# Swapping side chains on a minibinder for a Knr4/Smi1-like protein

The target is a Knr4/Smi1-like domain-containing protein from Bacillota, and the sequence used here may be just one domain of it.

Target sequence: MSILDNVSNLYSVDVKKPPATEEEIIQLINFSPIDVPLEYLEIVREATEVEIKVKNEMYIRIWSPTSCIEMNEVYFVQKYLPKSLAIGDDEGGALIYLHGKEGFGLYLCRFSDLDIDEAKMIAPSLADLLLNNVGIDVVMSGYV

Starting minibinder, 73 residues: RRRFTREEMEELMEHLEMLVKLLQRLERARRGARRNGNSFTRYRFRHMRRMFLKAREDFIRKIRRFRRRRRRR

Here is the predicted structure of the unmutated complex.
Amino acid sequence: MSILDNVSNLYSVDVKKPPATEEEIIQLINFSPIDVPLEYLEIVREATEVEIKVKNEMYIRIWSPTSCIEMNEVYFVQKYLPKSLAIGDDEGGALIYLHGKEGFGLYLCRFSDLDIDEAKMIAPSLADLLLNNVGIDVVMSGYV
Amino acid sequence: RRRFTREEMEELMEHLEMLVKLLQRLERARRGARRNGNSFTRYRFRHMRRMFLKAREDFIRKIRRFRRRRRRR
Repeated sequence: MSILDNVSNLYSVDVKKPPATEEEIIQLINFSPIDVPLEYLEIVREATEVEIKVKNEMYIRIWSPTSCIEMNEVYFVQKYLPKSLAIGDDEGGALIYLHGKEGFGLYLCRFSDLDIDEAKMIAPSLADLLLNNVGIDVVMSGYV
Repeated sequence: RRRFTREEMEELMEHLEMLVKLLQRLERARRGARRNGNSFTRYRFRHMRRMFLKAREDFIRKIRRFRRRRRRR
């Protein structure tokens, strides 16, 4: 079942890149301090560097495994949020999996302020966000 | 003589390290797009450029914020 082929009509997928290799996925798994969410792995096995237009107003990006490792290192994500994995961005904020006060799930957190108390829960998963629009209002607030 | 606290200096130096790493990624993406121009490499270049510029903007705002702290009594 393809998540990217079944995104709700509030999204359009503008950019697709080649699927990740198994070697790239293994490198990501070895890097990650958490179990890499299965729906993120499903997406990168289908396409990488995915750009998604949300309600025809803004973009979010879902990173390849290689970009994921590099961006987490560049932004010092694990220094500030040790049990987390950022997997995408809206340019100013990370889409990040972590265990916050609302449980494990996908959160929005500004790159300039990686603080668990400032993280806002989007949805339990990327699939909930993209297939069922859970947390779309949180994603849209990132521009405000 | 002293413009920033130790903590502020540490924060600025870390942000500068982030900017250097983003600039290195941007330059690699630029060379990739020139070497093998296609939609994939152009997207990577555009994406890295946007990330770098946003991080640079945030750095400038941080400097301005710390300077305002110096002016308050």

The site on the target has a largely hydrophobic patch, formed by Met71, Val74, Tyr75 and Phe76, beside a charged surface that includes Lys17, Glu51, Arg61, Asp89 and Glu91. The binder's first helix lies along the patch, while its second crosses the charged surface. All structures and outcomes here are computed rather than measured, so real binding may differ.

Each mutant is made from the best design so far, called the template, and compared with it.

## Mutant 1

Swapping binder Glu17 to Lys and Arg50 to Tyr is strongly disfavored by the calculation. In the template, Glu17 on the first helix rests against target Phe76, and Arg50 on the second forms a salt bridge with target Glu91, despite lying near the target's positive Arg61. Tyrosine cannot supply that charge pairing, but the mutant has no reliable placement, and neither swap can be singled out here.

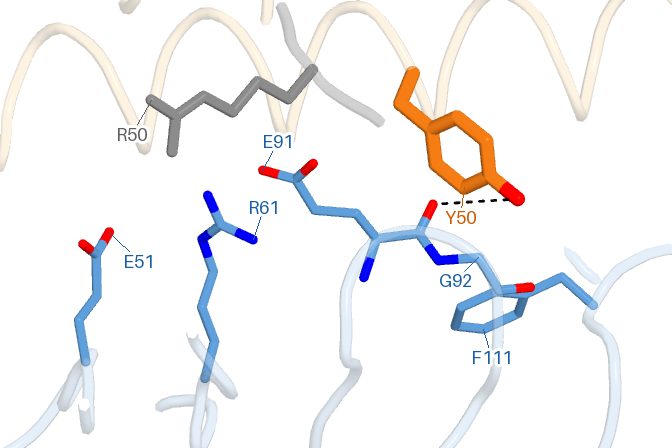
Binder Arg50 (gray) to Tyr (orange), with target Glu51, Arg61, Glu91, Gly92 and Phe111 in blue. Here and below, any dashes link polar atoms that lie close in one sampled model; the text counts only contacts that most of the models share.

## Mutant 2

Binder Arg44 to Leu is predicted to diminish binding sharply. This second-helix arginine only grazes target Glu49 and Ser67, yet with leucine no dependable complex emerges. A hydrocarbon side chain may suit these polar surroundings poorly, though such light contacts do not explain so large a loss.

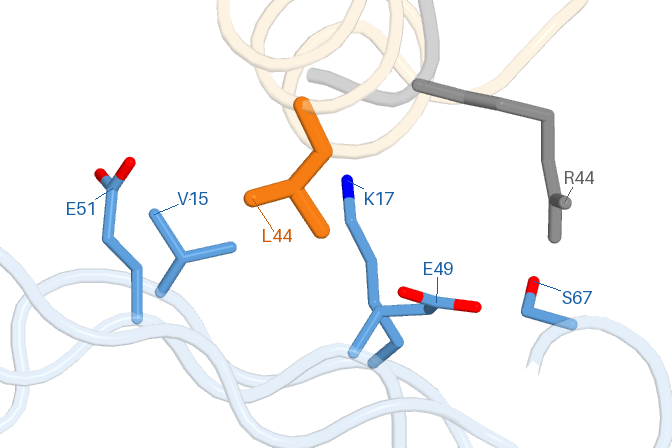
Binder Arg44 to Leu, overlaid on the template's pose near target Lys17, Glu49 and Ser67.

## Mutant 3

Together, binder Leu22 to Arg and Ser39 to Tyr are heavily disfavored by the calculation. Leu22, on the first helix, normally nestles against target Val74 and Tyr75, whereas Ser39, on the second, hardly reaches target Lys17. The mutant's position is uncertain. Putting a charge on the hydrophobic patch is a plausible cause, but the bulky tyrosine could also contribute.

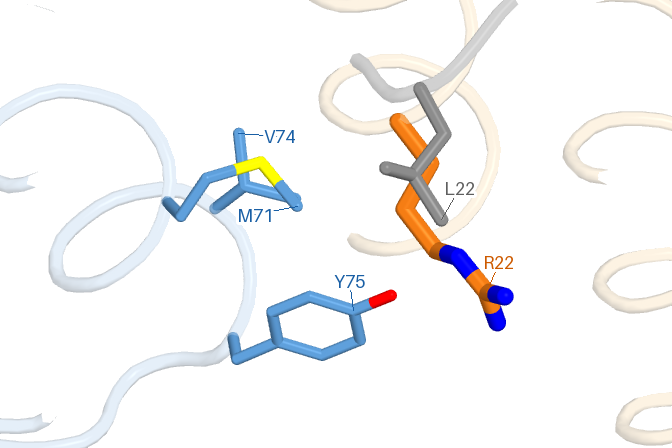
Binder Leu22 to Arg, overlaid on the template's pose beside target Met71, Val74 and Tyr75.

## Mutant 4

Changing binder Glu14 to Met and Leu22 to His is predicted to diminish binding greatly. The template's Glu14 lies against target Phe76, pairs with Lys79 and hydrogen-bonds to Tyr80. Methionine lacks the carboxylate behind those polar links, and histidine is more polar than the leucine facing target Val74 and Tyr75. Either could matter, and there is no trustworthy model of the new contacts.

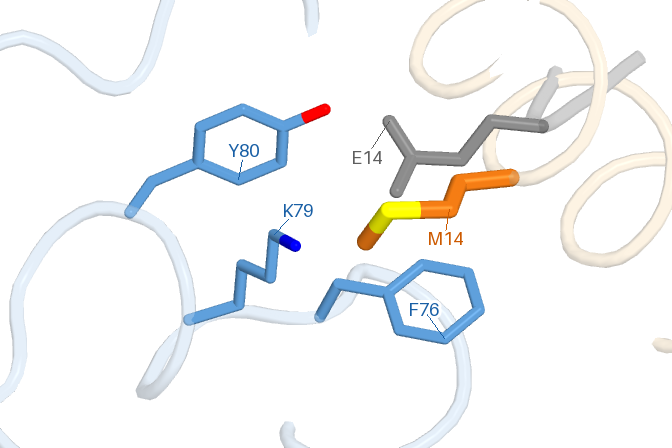
Binder Glu14 to Met, with target Phe76, Lys79 and Tyr80.

## Mutant 5

On its own, binder Glu17 to Lys is strongly disfavored by the calculation. The lysine still touches target Phe76, and binder Arg25 even gains contact with target Val74, so the contacts leave the loss unexplained. This swap could be enough to account for mutant 1, although that does not show Arg50 to Tyr to be harmless.

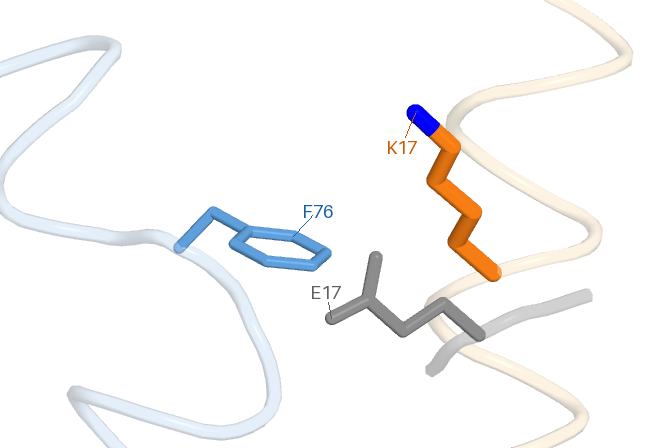
Binder Glu17 to Lys beside target Phe76.

## Mutant 6

With binder Arg46 to Met and Arg50 to Phe, binding is predicted to diminish steeply. These second-helix arginines form salt bridges with target Glu51 and Glu91, respectively, and the mutant cannot be placed with confidence. Both also sit near target Arg61, but losing their acidic partners probably outweighs any relief from that repulsion.

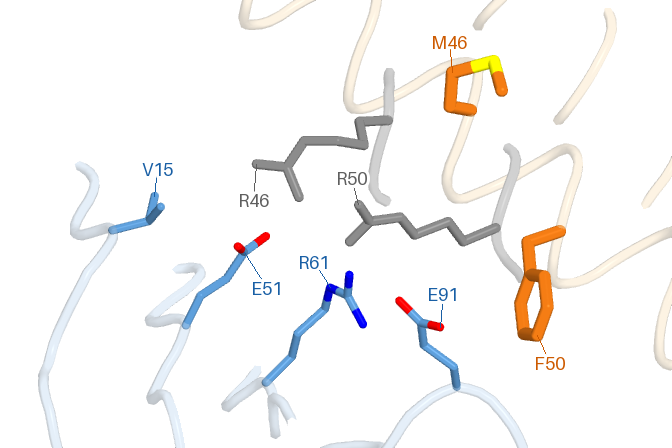
Binder Arg46 to Met and Arg50 to Phe, with target Val15, Glu51, Arg61 and Glu91.

## Mutant 7

The binder swaps Glu17 to Leu and Tyr43 to Leu are disfavored by the calculation. Leu17 only brushes target Phe76, where the glutamate makes fuller contact. On the second helix, Leu43 keeps target Glu51 but trades Val15 for Tyr59, and binder Arg46 loses its salt bridge to target Glu51. The cost may come from either helix or from both.

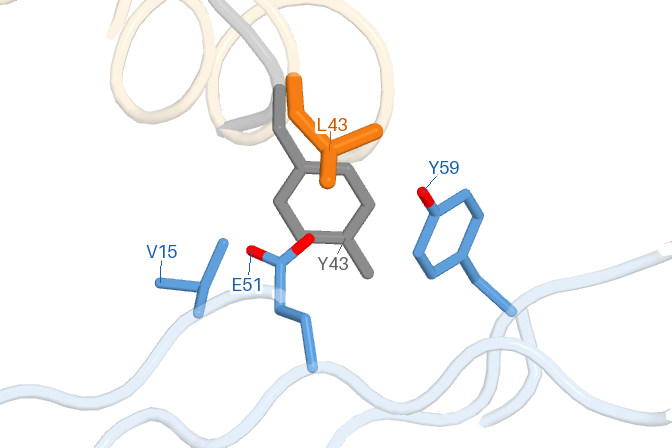
Binder Tyr43 to Leu near target Val15, Glu51 and Tyr59, with the template overlaid on the mutant's pose.

## Mutant 8

Binder Arg44 to Asp is predicted to boost binding greatly. Where the arginine merely skims target Glu49 and Ser67, the aspartate makes a salt bridge with target Lys17. The gain may come from that pairing, or from removing a positive charge near the lysine while staying polar, as the leucine of mutant 2 does not. This mutant becomes the template.

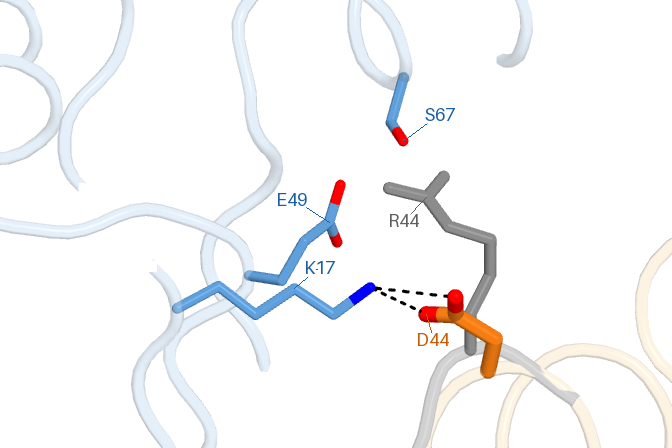
Binder Arg44 to Asp, with target Lys17, Glu49 and Ser67.

## Mutant 9

Combining binder Arg46 to His with Asp58 to Glu is disfavored by the calculation. His46 gives up the salt bridge to target Glu51 and finds no lasting partner. Farther along the second helix, the longer Glu58 keeps contact with target Ser112 and reaches Arg110, while binder Arg28 pairs with target Glu70. These new salt bridges may fail to repay the loss at position 46, though the swaps are not tested separately.

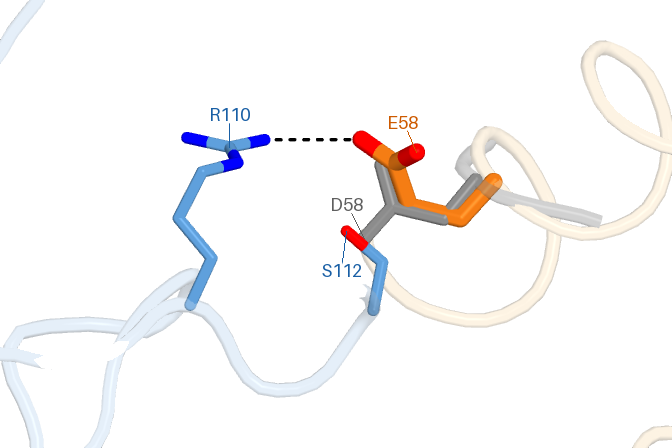
Binder Asp58 to Glu beside target Arg110 and Ser112.

## Mutant 10

Swapping binder Tyr43 to Ala is predicted to diminish binding. The tyrosine spans target Val15 and Glu51, but alanine reaches only Val15, and binder Phe40 comes away from target Lys17 and Pro18. New polar links appear elsewhere, including a backbone hydrogen bond between binder Ser39 and target Lys17, yet they apparently cannot replace the ring's broad contact.

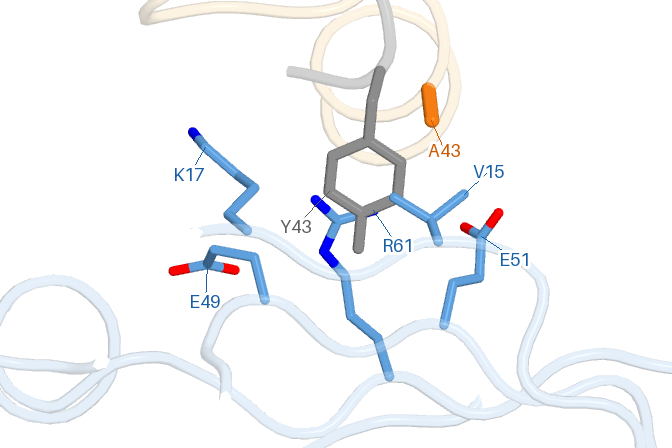
Binder Tyr43 to Ala among target Val15, Lys17, Glu49, Glu51 and Arg61.

## Mutant 11

A mutant carrying binder Phe40 to Gly and Met51 to Gly is strongly disfavored by the calculation. Met51 sits among target Met71, Tyr75, Asp89, Glu91 and Phe111, whereas Gly51 scarcely meets Tyr75 and Glu91. Binder position 40 loses its hold on target Lys17 and Pro18, and the bridge from binder Arg46 to target Glu51 also goes. Besides removing packing surface, two flexible glycines may destabilize the second helix.

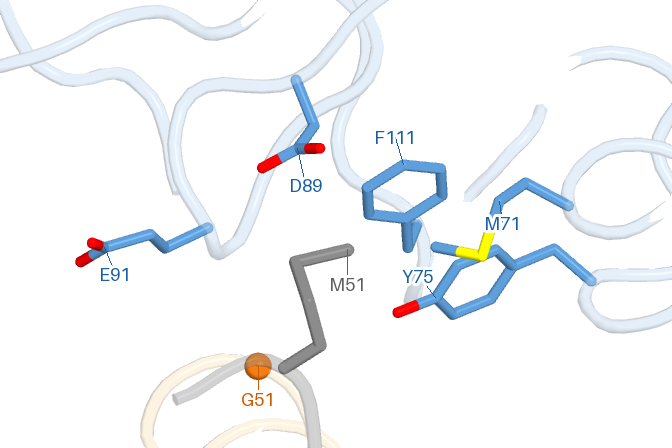
Binder Met51 to Gly, with target Met71, Tyr75, Asp89, Glu91 and Phe111.

## Mutant 12

A mutant carrying binder Glu14 to Asp and Met51 to Leu is favored by the calculation. The shorter Asp14 preserves the contacts with target Phe76, Lys79 and Tyr80. Nearby, binder Glu10 gains a salt bridge to target Lys79, and binder Glu11 and His15 settle against target Tyr80 and Ser112, respectively. Leu51 keeps target Met71, Asp89 and Glu91 but lets go of Tyr75 and Phe111.

A closer fit of the first helix may explain the gain, though neither swap can be credited alone. Both join Asp44 in the template.

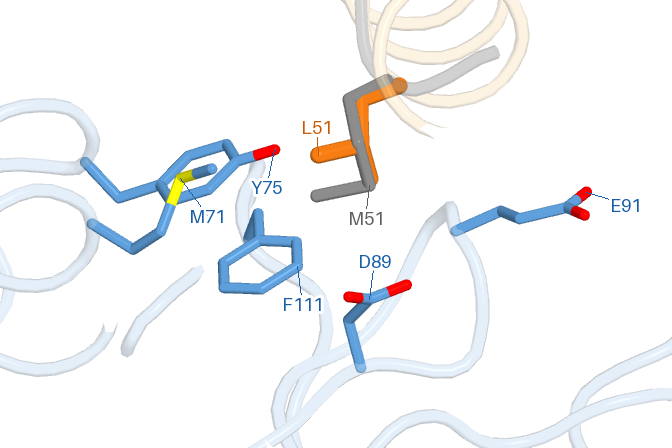
Binder Met51 to Leu, with target Met71, Tyr75, Asp89, Glu91 and Phe111.

## Mutant 13

Binder Glu11 to Gln, paired with Met18 to Gly, is predicted to diminish binding. Gln11 lies against target Tyr80 as the glutamate does. Gly18, however, loses the methionine's contact with target Tyr75 and only grazes Val74 and Phe76. A gap over the hydrophobic patch, perhaps with a looser first helix, seems the likelier cause, but the lost charge at position 11 is not ruled out.

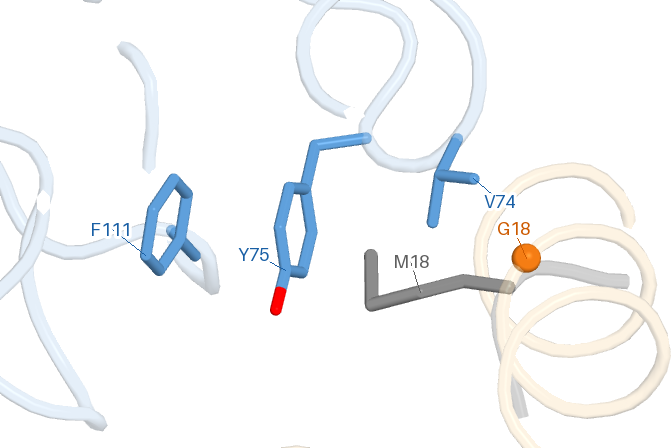
Binder Met18 to Gly near target Val74, Tyr75 and Phe111.

## Mutant 14

Changing binder Phe40 to Glu leaves predicted binding about the same. The ring's contacts with target Lys17 and Pro18 give way to a glutamate resting on target Val15. Binder Tyr43 gains hydrogen bonds to the target's Asp14 and Tyr59, while the first helix loses some packing against target Tyr80 and Ser112. These changes may offset each other, and the template keeps Phe40.

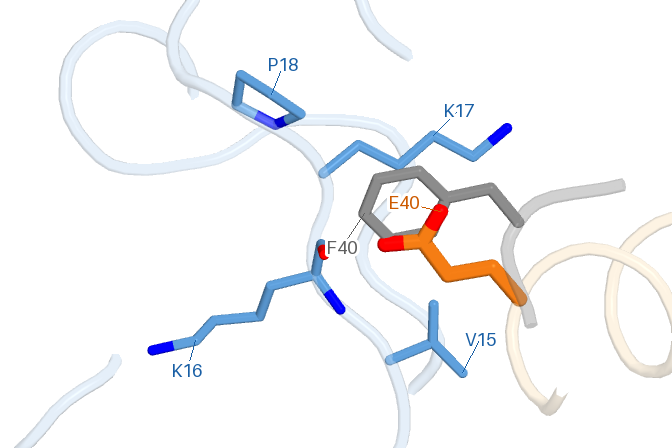
Binder Phe40 to Glu, with target Val15, Lys16, Lys17 and Pro18.

## Mutant 15

Binder Arg72 to Ala is essentially neutral in the calculation. The position is near the end of the second helix, and neither side chain makes a persistent contact with the target, which probably explains the indifference. The swap is not carried forward.

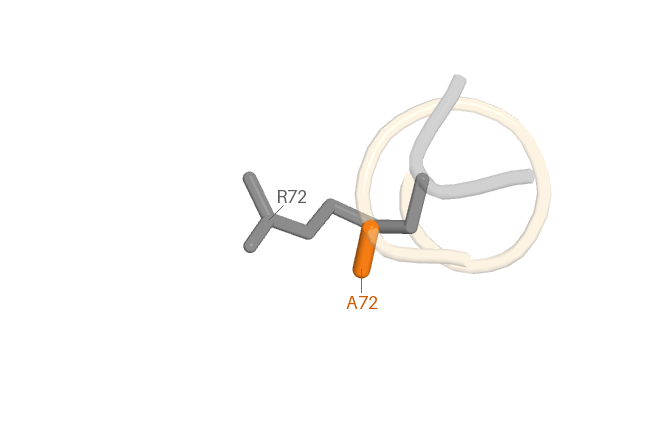
Binder Arg72 to Ala, with no target residue close enough to draw.

## Mutant 16

Swapping binder Asp44 to Gln has little effect on predicted binding. Glutamine loses the salt bridge to target Lys17 and has no stable partner, while binder Phe40 and Tyr43 rearrange their contacts and both meet target Lys16. The bridge therefore looks dispensable, and mutant 8 may owe much to replacing arginine with a polar residue that is not positive. Asp44 stays in the template.

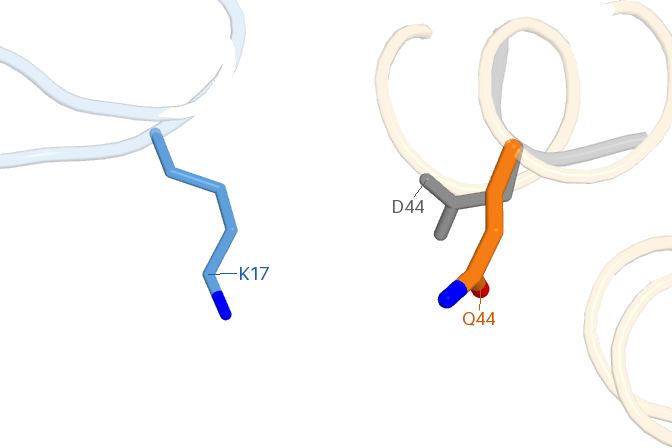
Binder Asp44 to Gln beside target Lys17.

## Mutant 17

Alone, binder Leu22 to Arg is predicted to diminish binding sharply. The arginine retains target Val74 and gains a salt bridge with Glu70, but loses Tyr75. Farther away, binder Asp14 loses its packing against target Tyr80, and binder Phe40 leaves target Lys17 and Pro18. Consistent with mutants 3 and 4, this position seems to need a hydrophobic side chain more than a polar partner.

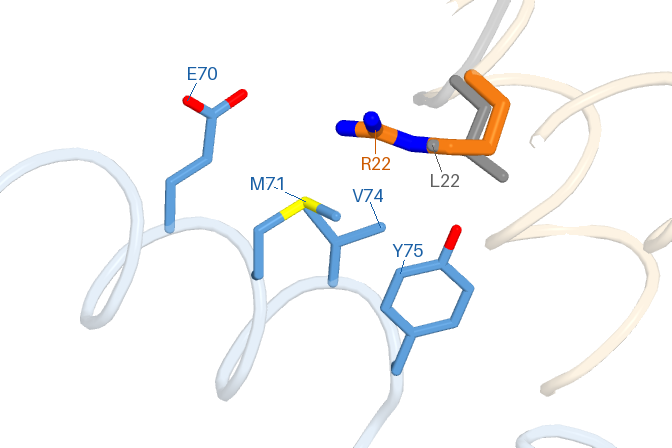
Binder Leu22 to Arg, with target Glu70, Met71, Val74 and Tyr75.

## The resulting design

The best design overall is mutant 12, which carries Glu14 to Asp, Arg44 to Asp and Met51 to Leu. The calculation strongly favors it over the starting binder, and its interface is predicted with confidence.

Final sequence: RRRFTREEMEELMDHLEMLVKLLQRLERARRGARRNGNSFTRYDFRHMRRLFLKAREDFIRKIRRFRRRRRRR

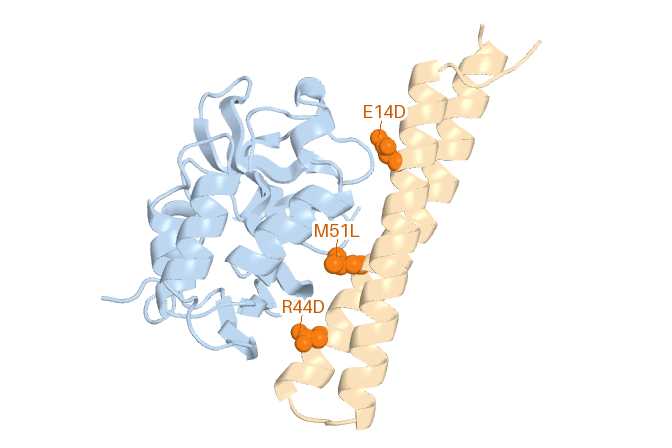
The whole final complex, with the target pale blue, the binder pale orange and the swapped side chains Asp14, Asp44 and Leu51 as orange spheres.

## What this target wants from a binder

On the binder's first helix, the predictions favor hydrophobic side chains, Met18 and Leu22, over the patch around target Val74 and Tyr75. Acids suit the patch's rim, where binder Glu10 and Asp14 pair with target Lys79 and binder Glu17 lies against target Phe76.

On the second helix, they favor a large side chain such as tyrosine at binder position 43 and a polar residue without positive charge, aspartate or glutamine, at 44. Position 51 appears to suit a hydrophobic residue such as leucine against target Met71. Binder Arg46 and Arg50 seem worth keeping opposite target Glu51 and Glu91, although the evidence for binder positions 18, 46, 50 and 51 comes only from paired swaps. Position 40 tolerates glutamate, and position 72 tolerates alanine.

The clearest things to avoid in the binder, according to the predictions, are lysine at 17, arginine at 22, alanine at 43, and leucine or arginine at 44. Mutants that put glycine in place of large interface side chains also fare poorly, and a new salt bridge should not be expected to make up for lost hydrophobic packing.